The target is an NlpC/P60 family protein from Hyphobacterium sp., or possibly one domain of it: MTRRTDIIEEARRWIGTPYRRGASVRGAGCDCVGLVRGVWRACCGREPHPLPEYVSRPQGNELAEQLSKYCAVRAAADCQPGDILVFQWSVGSPPGHCAILCRPDSMVHSYAMRSVTETALTRWWRRRLVAGFAFPGNHVSWDN

The starting design is a 66-residue minibinder: DDLEERLERLEKEFEKFQAPIVVGAQRLDDLVDEDDDDVFDAFDPVVDKTMKKFQKKFKKLRKKLQ

Modelled complex:
């Protein structure tokens, strides 16, 4: 299956997209969830439904809950390139950030005051990785 | 509404800390020896305190909006 390669290539096309809370338009603006939503539309078809905008607010686990409905869940140690990574900003807090794993040691993400960029998946982030989520495969129909 | 405006201001204040945290963690990781985890001993508590403060403020403000 080539979908992981397509996901990584699409995620990298978003590099340079400015941060904009609640947006999901490649090149014009996105937040961290908006990046995931945009890659989902390009590679997997229509989003199953709008994901909540709670990632700009450090509370609740709604993002992880919504992703678990549509994605295979990966333990932190089992994440692979092309997976969605969900992070907490402080250990023990609710999830509040997400990214797309591009290499075993790098991720693409959007965060405030910057443009989408590929950064190292540092030890600091690994300690804060809550779970990974695999984008749906070609076996899942999202147009139905 | 005054409460909605306060929520938006709090969101913008939280956003100001995202880049410093991401950049700071990256810079410290560049300095770390492979077996030396204590480089984060001063950084992590500051981040944790900041996040707990924002989580508490968001929770209180949303409760008032109910």
């Amino acid at each position: 299956m080539t979908r992981r390669t397509d996901i990584i290539e699409e995620a990298r096309r978003w590099i340079g997209t400015p941060y904009r809370r609640g947006a999901s338009v490649r090149g014009a603006g996105c937040d961290c969830v908006g990046l995931v939503r945009g890659v989902w539309r390009a590679c997997c078809g229509r989003e199953p439904h709008p994901l909540p905008e709670y990632v700009s607010r450090p509370q609740g686990n709604e993002l992880a809950e919504q992703l678990s409905k549509y994605c295979a869940v990966r333990a932190a140690a089992d994440c692979q390139p092309g997976d969605i990574l969900v992070f907490q900003w402080s250990v023990g807090s609710p999830p509040g950030h997400c990214a797309i794993l591009c290499r075993p040691d790098s991720m693409v993400h959007s965060y405030a005051m910057r443009s989408v960029t590929e950064t190292a998946l540092t030890r600091w982030w690994r300690r804060r990785l809550v779970a990974g989520f695999a984008f749906p495969g070609n076996h899942v129909s999202w147009d139905n | 509404d005054d409460l909605e405006e306060r929520l938006e201001r709090l969101e913008k204040e939280f956003e100001k800390f995202q880049a410093p945290i991401v950049v700071g963690a990256q810079r410290l990781d560049d300095l770390v020896d492979e077996d030396d985890d204590d480089v984060f001993d001063a950084f992590d508590p500051v981040v944790d305190k900041t996040m707990k403060k924002f989580q508490k403020k968001f929770k209180k403000l949303r409760k008032k909006l109910q």

The binder lays two helices and their connecting loop across the target's aromatic W89, Y111, W124 and W125. Around these lie P58 and several arginines: R21, R57, R114, R123, R127 and R128. All structures and outcomes here are computed predictions, plausible but untested by experiment. Mutations always refer to the binder, and each variant is compared with the working design, the best so far.

The first variant is I21L/Q26A/D48R/K59A. In helix 1, I21 rests against the target's W89 and W124, while Q26 grazes A120 and T122. In helix 2, D48 meets target S90 and K59 has no steady partner. The combination is predicted to be severely damaging. The model cannot place this binder confidently, so no contacts identify a culprit.

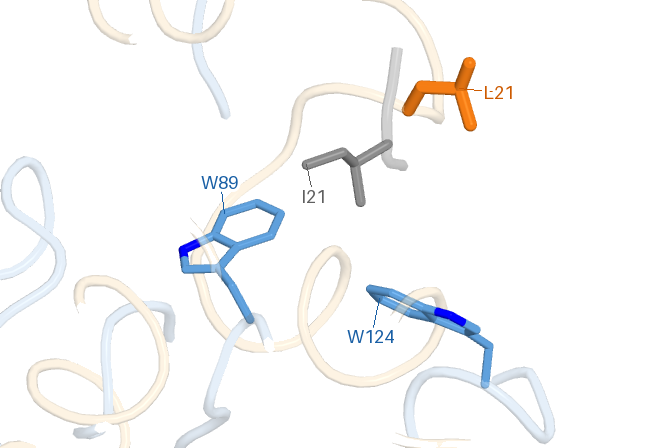
I21L overlaid on the earlier pose beside W89 and W124, with the old side chain gray, the new one orange and target residues blue. In every panel, a dashed line is a polar contact in that particular model; some don't hold up in repeat predictions, and the text doesn't count them.

F40L changes a loop residue that leans on the target's W124. It underperforms in silico. The leucine touches R123 instead, suggesting that it covers the tryptophan less well than an aromatic ring does.

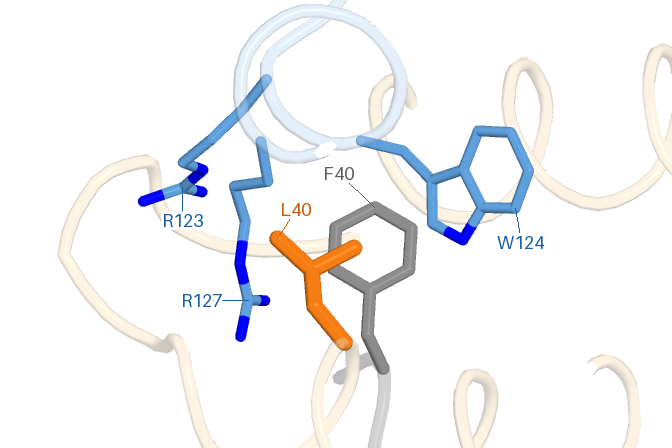
F40L with target R123, W124 and R127.

V23E alters a helix 1 valine that only brushes the target's Y111 and R114. Predicted affinity is higher. The glutamate lies against Y111, hydrogen-bonds to it and forms a salt bridge with R114, so its reach and charge probably both help. V23E joins the working design.

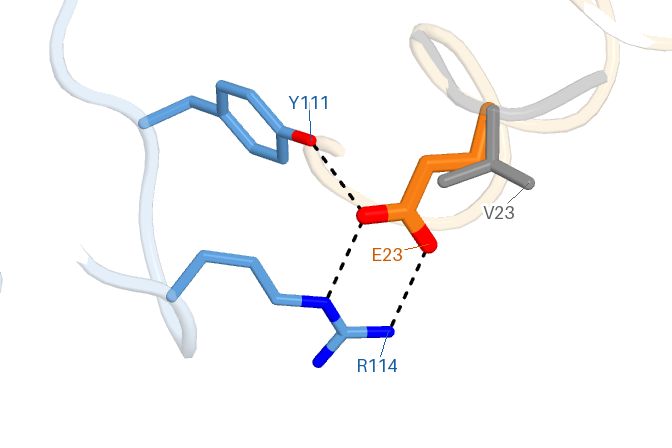
V23E with target Y111 and R114.

Next is E8R/Q18L/V22Q/F40A. E8 pairs with the target's R21, Q18 touches W89 and hydrogen-bonds to the A112 backbone, V22 nestles among W89, Y111 and W125, and F40 covers W124. This variant is far less likely to bind, by the model. R8 loses the salt bridge, L18 loses the hydrogen bond, and A40 shifts toward R127 and R128. Q22 bonds to the A112 backbone but brings a polar group into an aromatic pocket. Any of these could contribute.

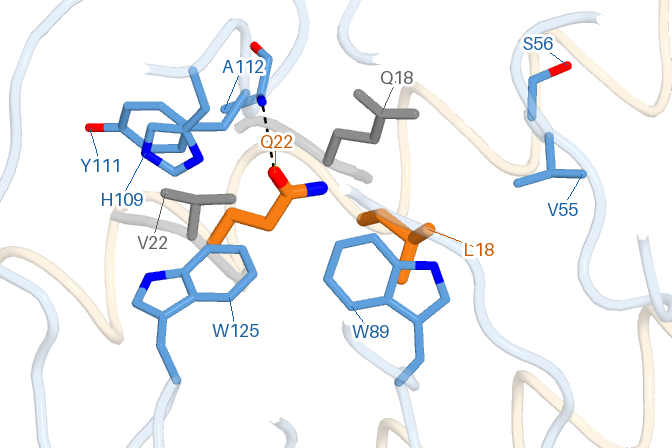
V22Q and Q18L with target W89, Y111, A112, W125 and their neighbors.

E8D/D44Q changes two acids: E8, the partner of target R21, and D44 in helix 2, which hydrogen-bonds to W124 and pairs with R128. The result is predicted to be harmful. D8 keeps its salt bridge, whereas Q44 trades both interactions for a hydrogen bond to R127. That makes D44Q the likelier cause.

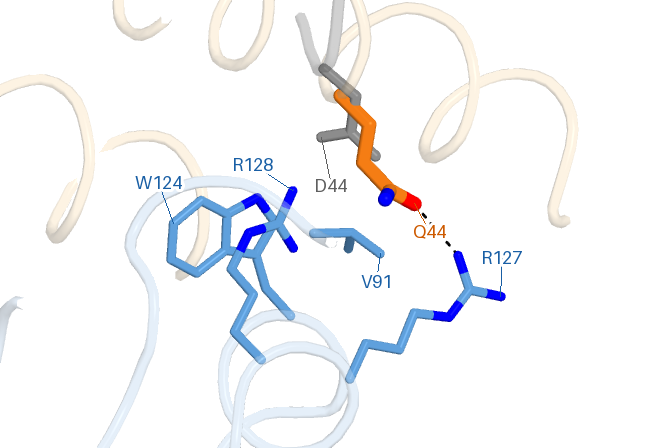
D44Q with target V91, W124, R127 and R128.

F43N replaces a helix 2 ring that presses on the target's W124. Predicted affinity is much lower. The asparagine finds no steady contact, and the binder's D37 loses its salt bridge with R127. A small polar side chain apparently cannot supply the hydrophobic cover that W124 favors.

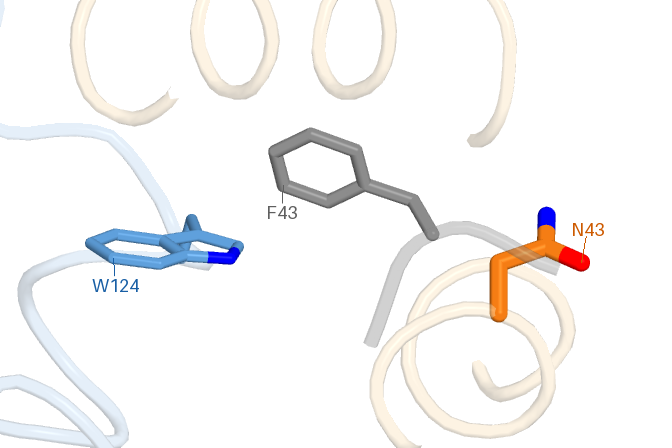
F43N with target W124.

D29N/D48F removes the charge from D29, which sits against target T122, and from D48, beside S90. It underperforms badly in silico. No reliable pose emerges, leaving the cause unclear. Both variants that replace D48 have had this problem, although neither changes it alone.

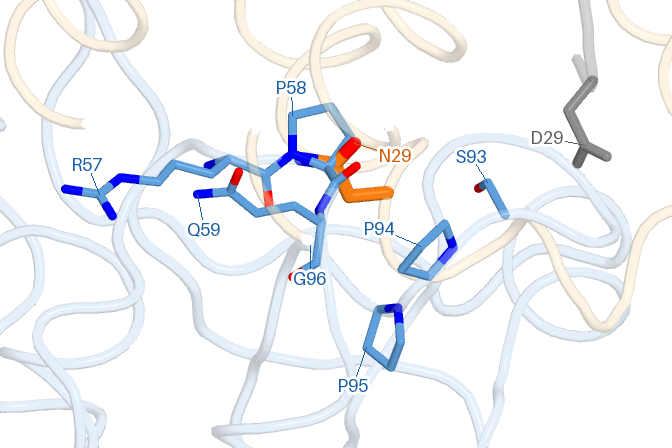
D29N, with the variant overlaid on the earlier pose and target residues including R57, P58, Q59 and P94 drawn.

In E11I/F17W/E34D/R62L, E11 touches the target's R21 and forms a salt bridge with R57, while F17 has no steady partner. The backbone of loop residue E34 hydrogen-bonds to R123, and R62 rests on Q59, close to the positive R57. The set is predicted to be advantageous. I11 stays against R21 without the R57 bridge, W17 remains unengaged, D34 keeps the backbone bond, and L62 still meets Q59. Relief of the repulsion between binder R62 and target R57 is a plausible reason, but no mutation is tested separately. All four enter the working design.

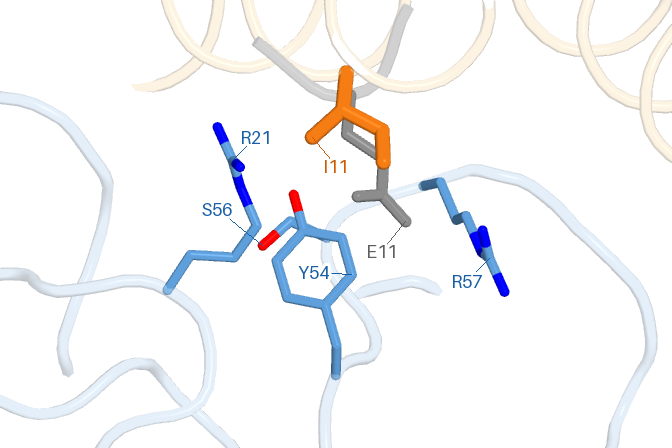
E11I with target R21, Y54, S56 and R57.

E23N/D29N neutralizes two helix 1 acids. E23 engages the target's Y111 and R114, and D29, beside T122, now pairs with R123. The model makes this variant much less likely to bind. N23 hydrogen-bonds to Y111 and R114, and N29 still touches T122, but both salt bridges are gone. Neutral hydrogen bonds seem a poor substitute for charge beside these arginines.

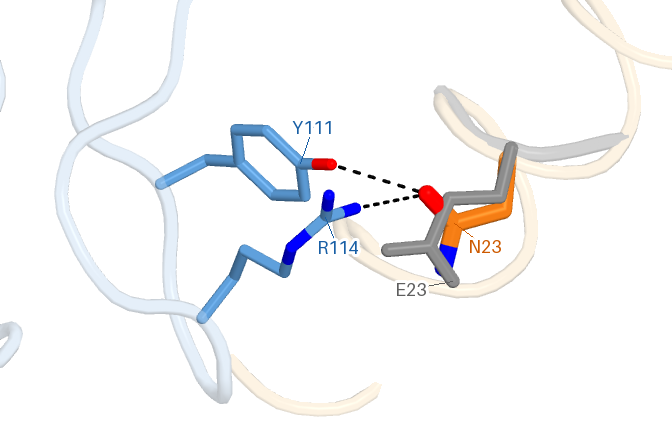
E23N with target Y111 and R114.

V22I/M51F enlarges two hydrophobic residues: V22, among the target's W89, Y111 and W125, and M51 in helix 2, against W89 and S90. It outperforms the working design in silico. Both keep their partners, with I22 also reaching H109 and F51 reaching P58 and S93. The binder's W17 now meets W89, although F14 leaves it and Q18 loses A112. Fuller packing around W89 probably explains the gain, and both mutations are carried forward.

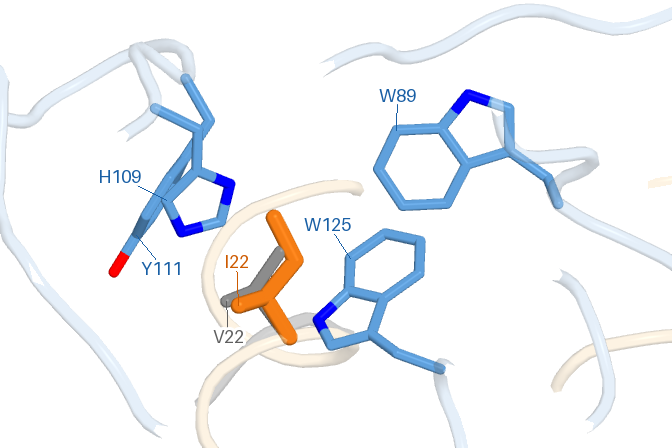
V22I with target W89, H109, Y111 and W125.

K16I/A19G targets helix 1, where K16 lies against the target's M113 and A19 against Y111 and R114. The pair is predicted to be tolerated, with no real gain, so the working design stands. I16 only skims M113 and G19 only skims Y111, suggesting that the original contacts contribute little.

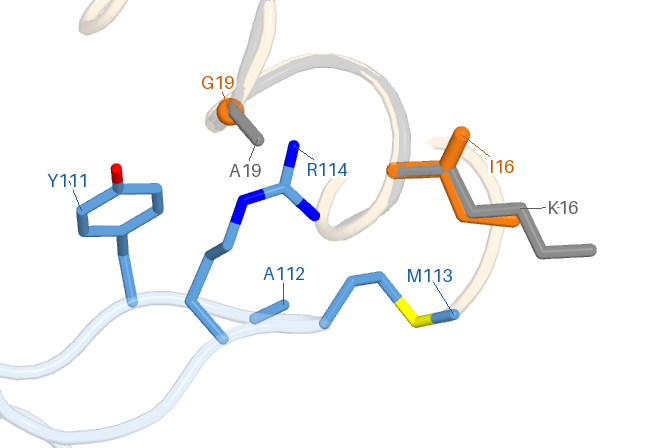
A19G and K16I with target Y111, A112, M113 and R114.

R9A/A25G trims R9, which has no steady target contact, and A25, whose methyl group sits on the target's W124. Predicted affinity is lower. A9 remains unengaged, G25 hardly reaches W124, and the binder's I22 loses H109. The missing methyl is the likelier cause, and glycine may also loosen the helix.

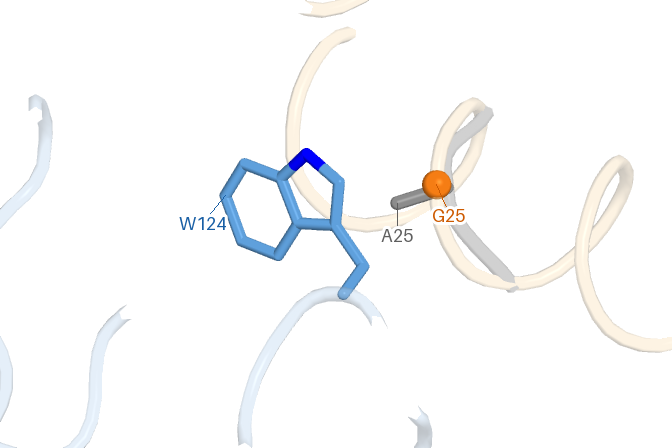
A25G with target W124.

K12T/A25G combines that same glycine with a change at K12, which grazes the target's R21. This variant is less likely to bind, by the model. T12 gains a hydrogen bond to R21, but G25 again leaves W124 nearly untouched. The same setback with different companion mutations points toward A25G.

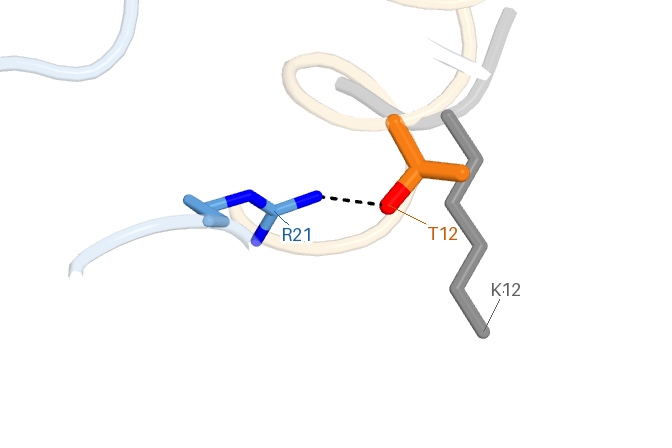
K12T with target R21.

E8D/A19G shortens E8, paired with the target's R21, and A19, against Y111 and R114. It is predicted to be harmless but no better, and is not kept. D8 loses the salt bridge this time, and G19 makes only glancing contact with Y111. Neither original interaction appears essential.

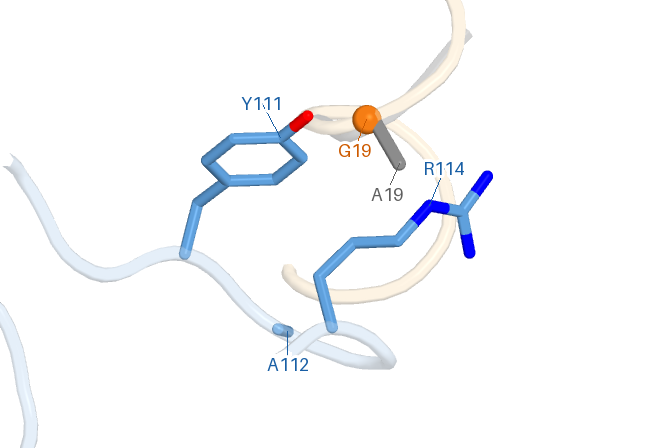
A19G with target Y111, A112 and R114.

K16I now appears alone, replacing the lysine that touches the target's M113. Predicted affinity is about the same, and the lysine stays. Isoleucine also rests on M113, so either hydrocarbon surface seems adequate.

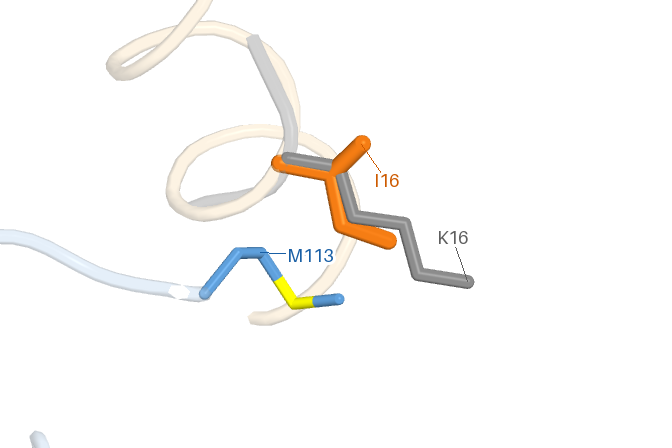
K16I with target M113.

F40L/F43N replaces both phenylalanines that lie against the target's W124. It is predicted to be highly damaging. L40 turns to R123, and N43 scarcely touches W124. The binder's D37, D41 and D44 gain salt bridges with R123 or R127, but these apparently cannot make up for the lost aromatic packing.

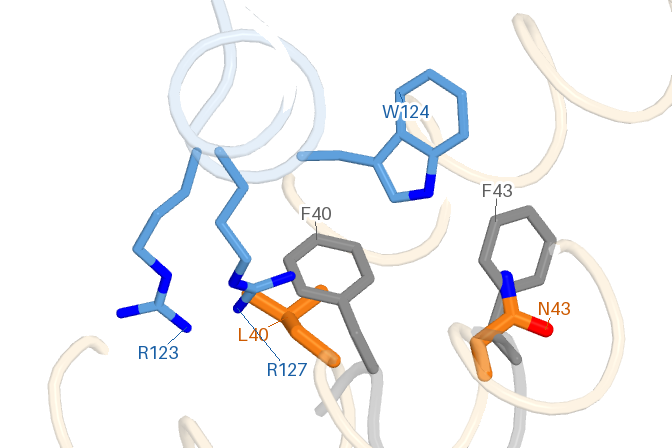
F40L and F43N with target R123, W124 and R127.

F43N is then tried alone on the current working design, where F43 still covers the target's W124. It underperforms sharply in silico. N43 merely brushes S90 and R128, while the binder's D44 loses its hydrogen bond to W124 and D29 its bridge with R123. The ring probably helps hold neighboring interactions in place as well as making its own.

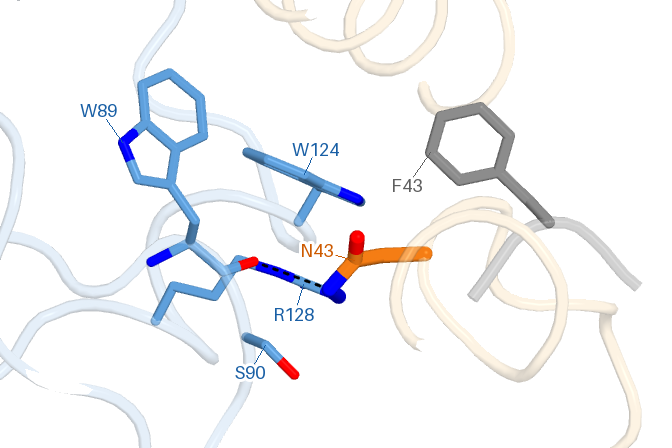
F43N with target W89, S90, W124 and R128, the old binder overlaid on the new pose.

The best design overall carries E11I/F17W/V22I/V23E/E34D/M51F/R62L. It has a confidently modelled interface and far outperforms the starting design in silico.

Its sequence is: DDLEERLERLIKEFEKWQAPIIEGAQRLDDLVDDDDDDVFDAFDPVVDKTFKKFQKKFKKLLKKLQ

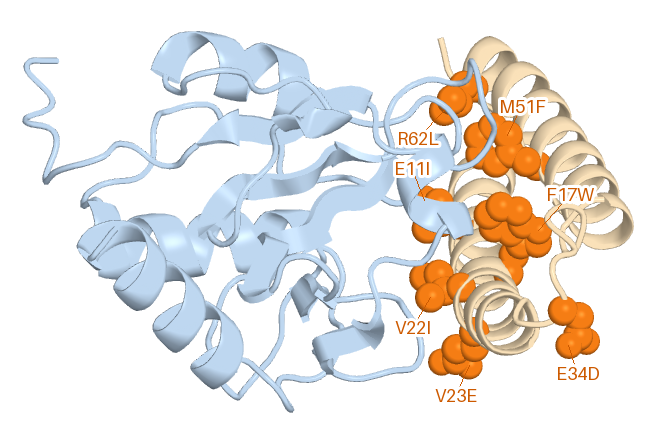
The final complex, with the target pale blue, the binder pale orange and side chains that differ from the start as orange spheres.

The predictions favor a binder that surrounds the target's W124 with hydrophobic side chains. The binder's F43 has the strongest support, followed by F40, with A25 supplying a close-fitting methyl and I21 alongside. Around the target's W89, they favor the fuller packing of I22 and F51, whose benefit was seen only as a pair.

At the edges, the predictions favor acids facing the target's arginines: E23 at R114 most clearly, and probably D29 at R123 and D44 at R128. D48, beside target S90, is prudent to keep. Binder positions 8, 16 and 19 accept modest changes. The things to avoid are a small polar residue at 43, a smaller side chain at 40, probably glycine at 25, neutralizing the acids at 23, 29 and 44, and possibly positive charge near the target's R57.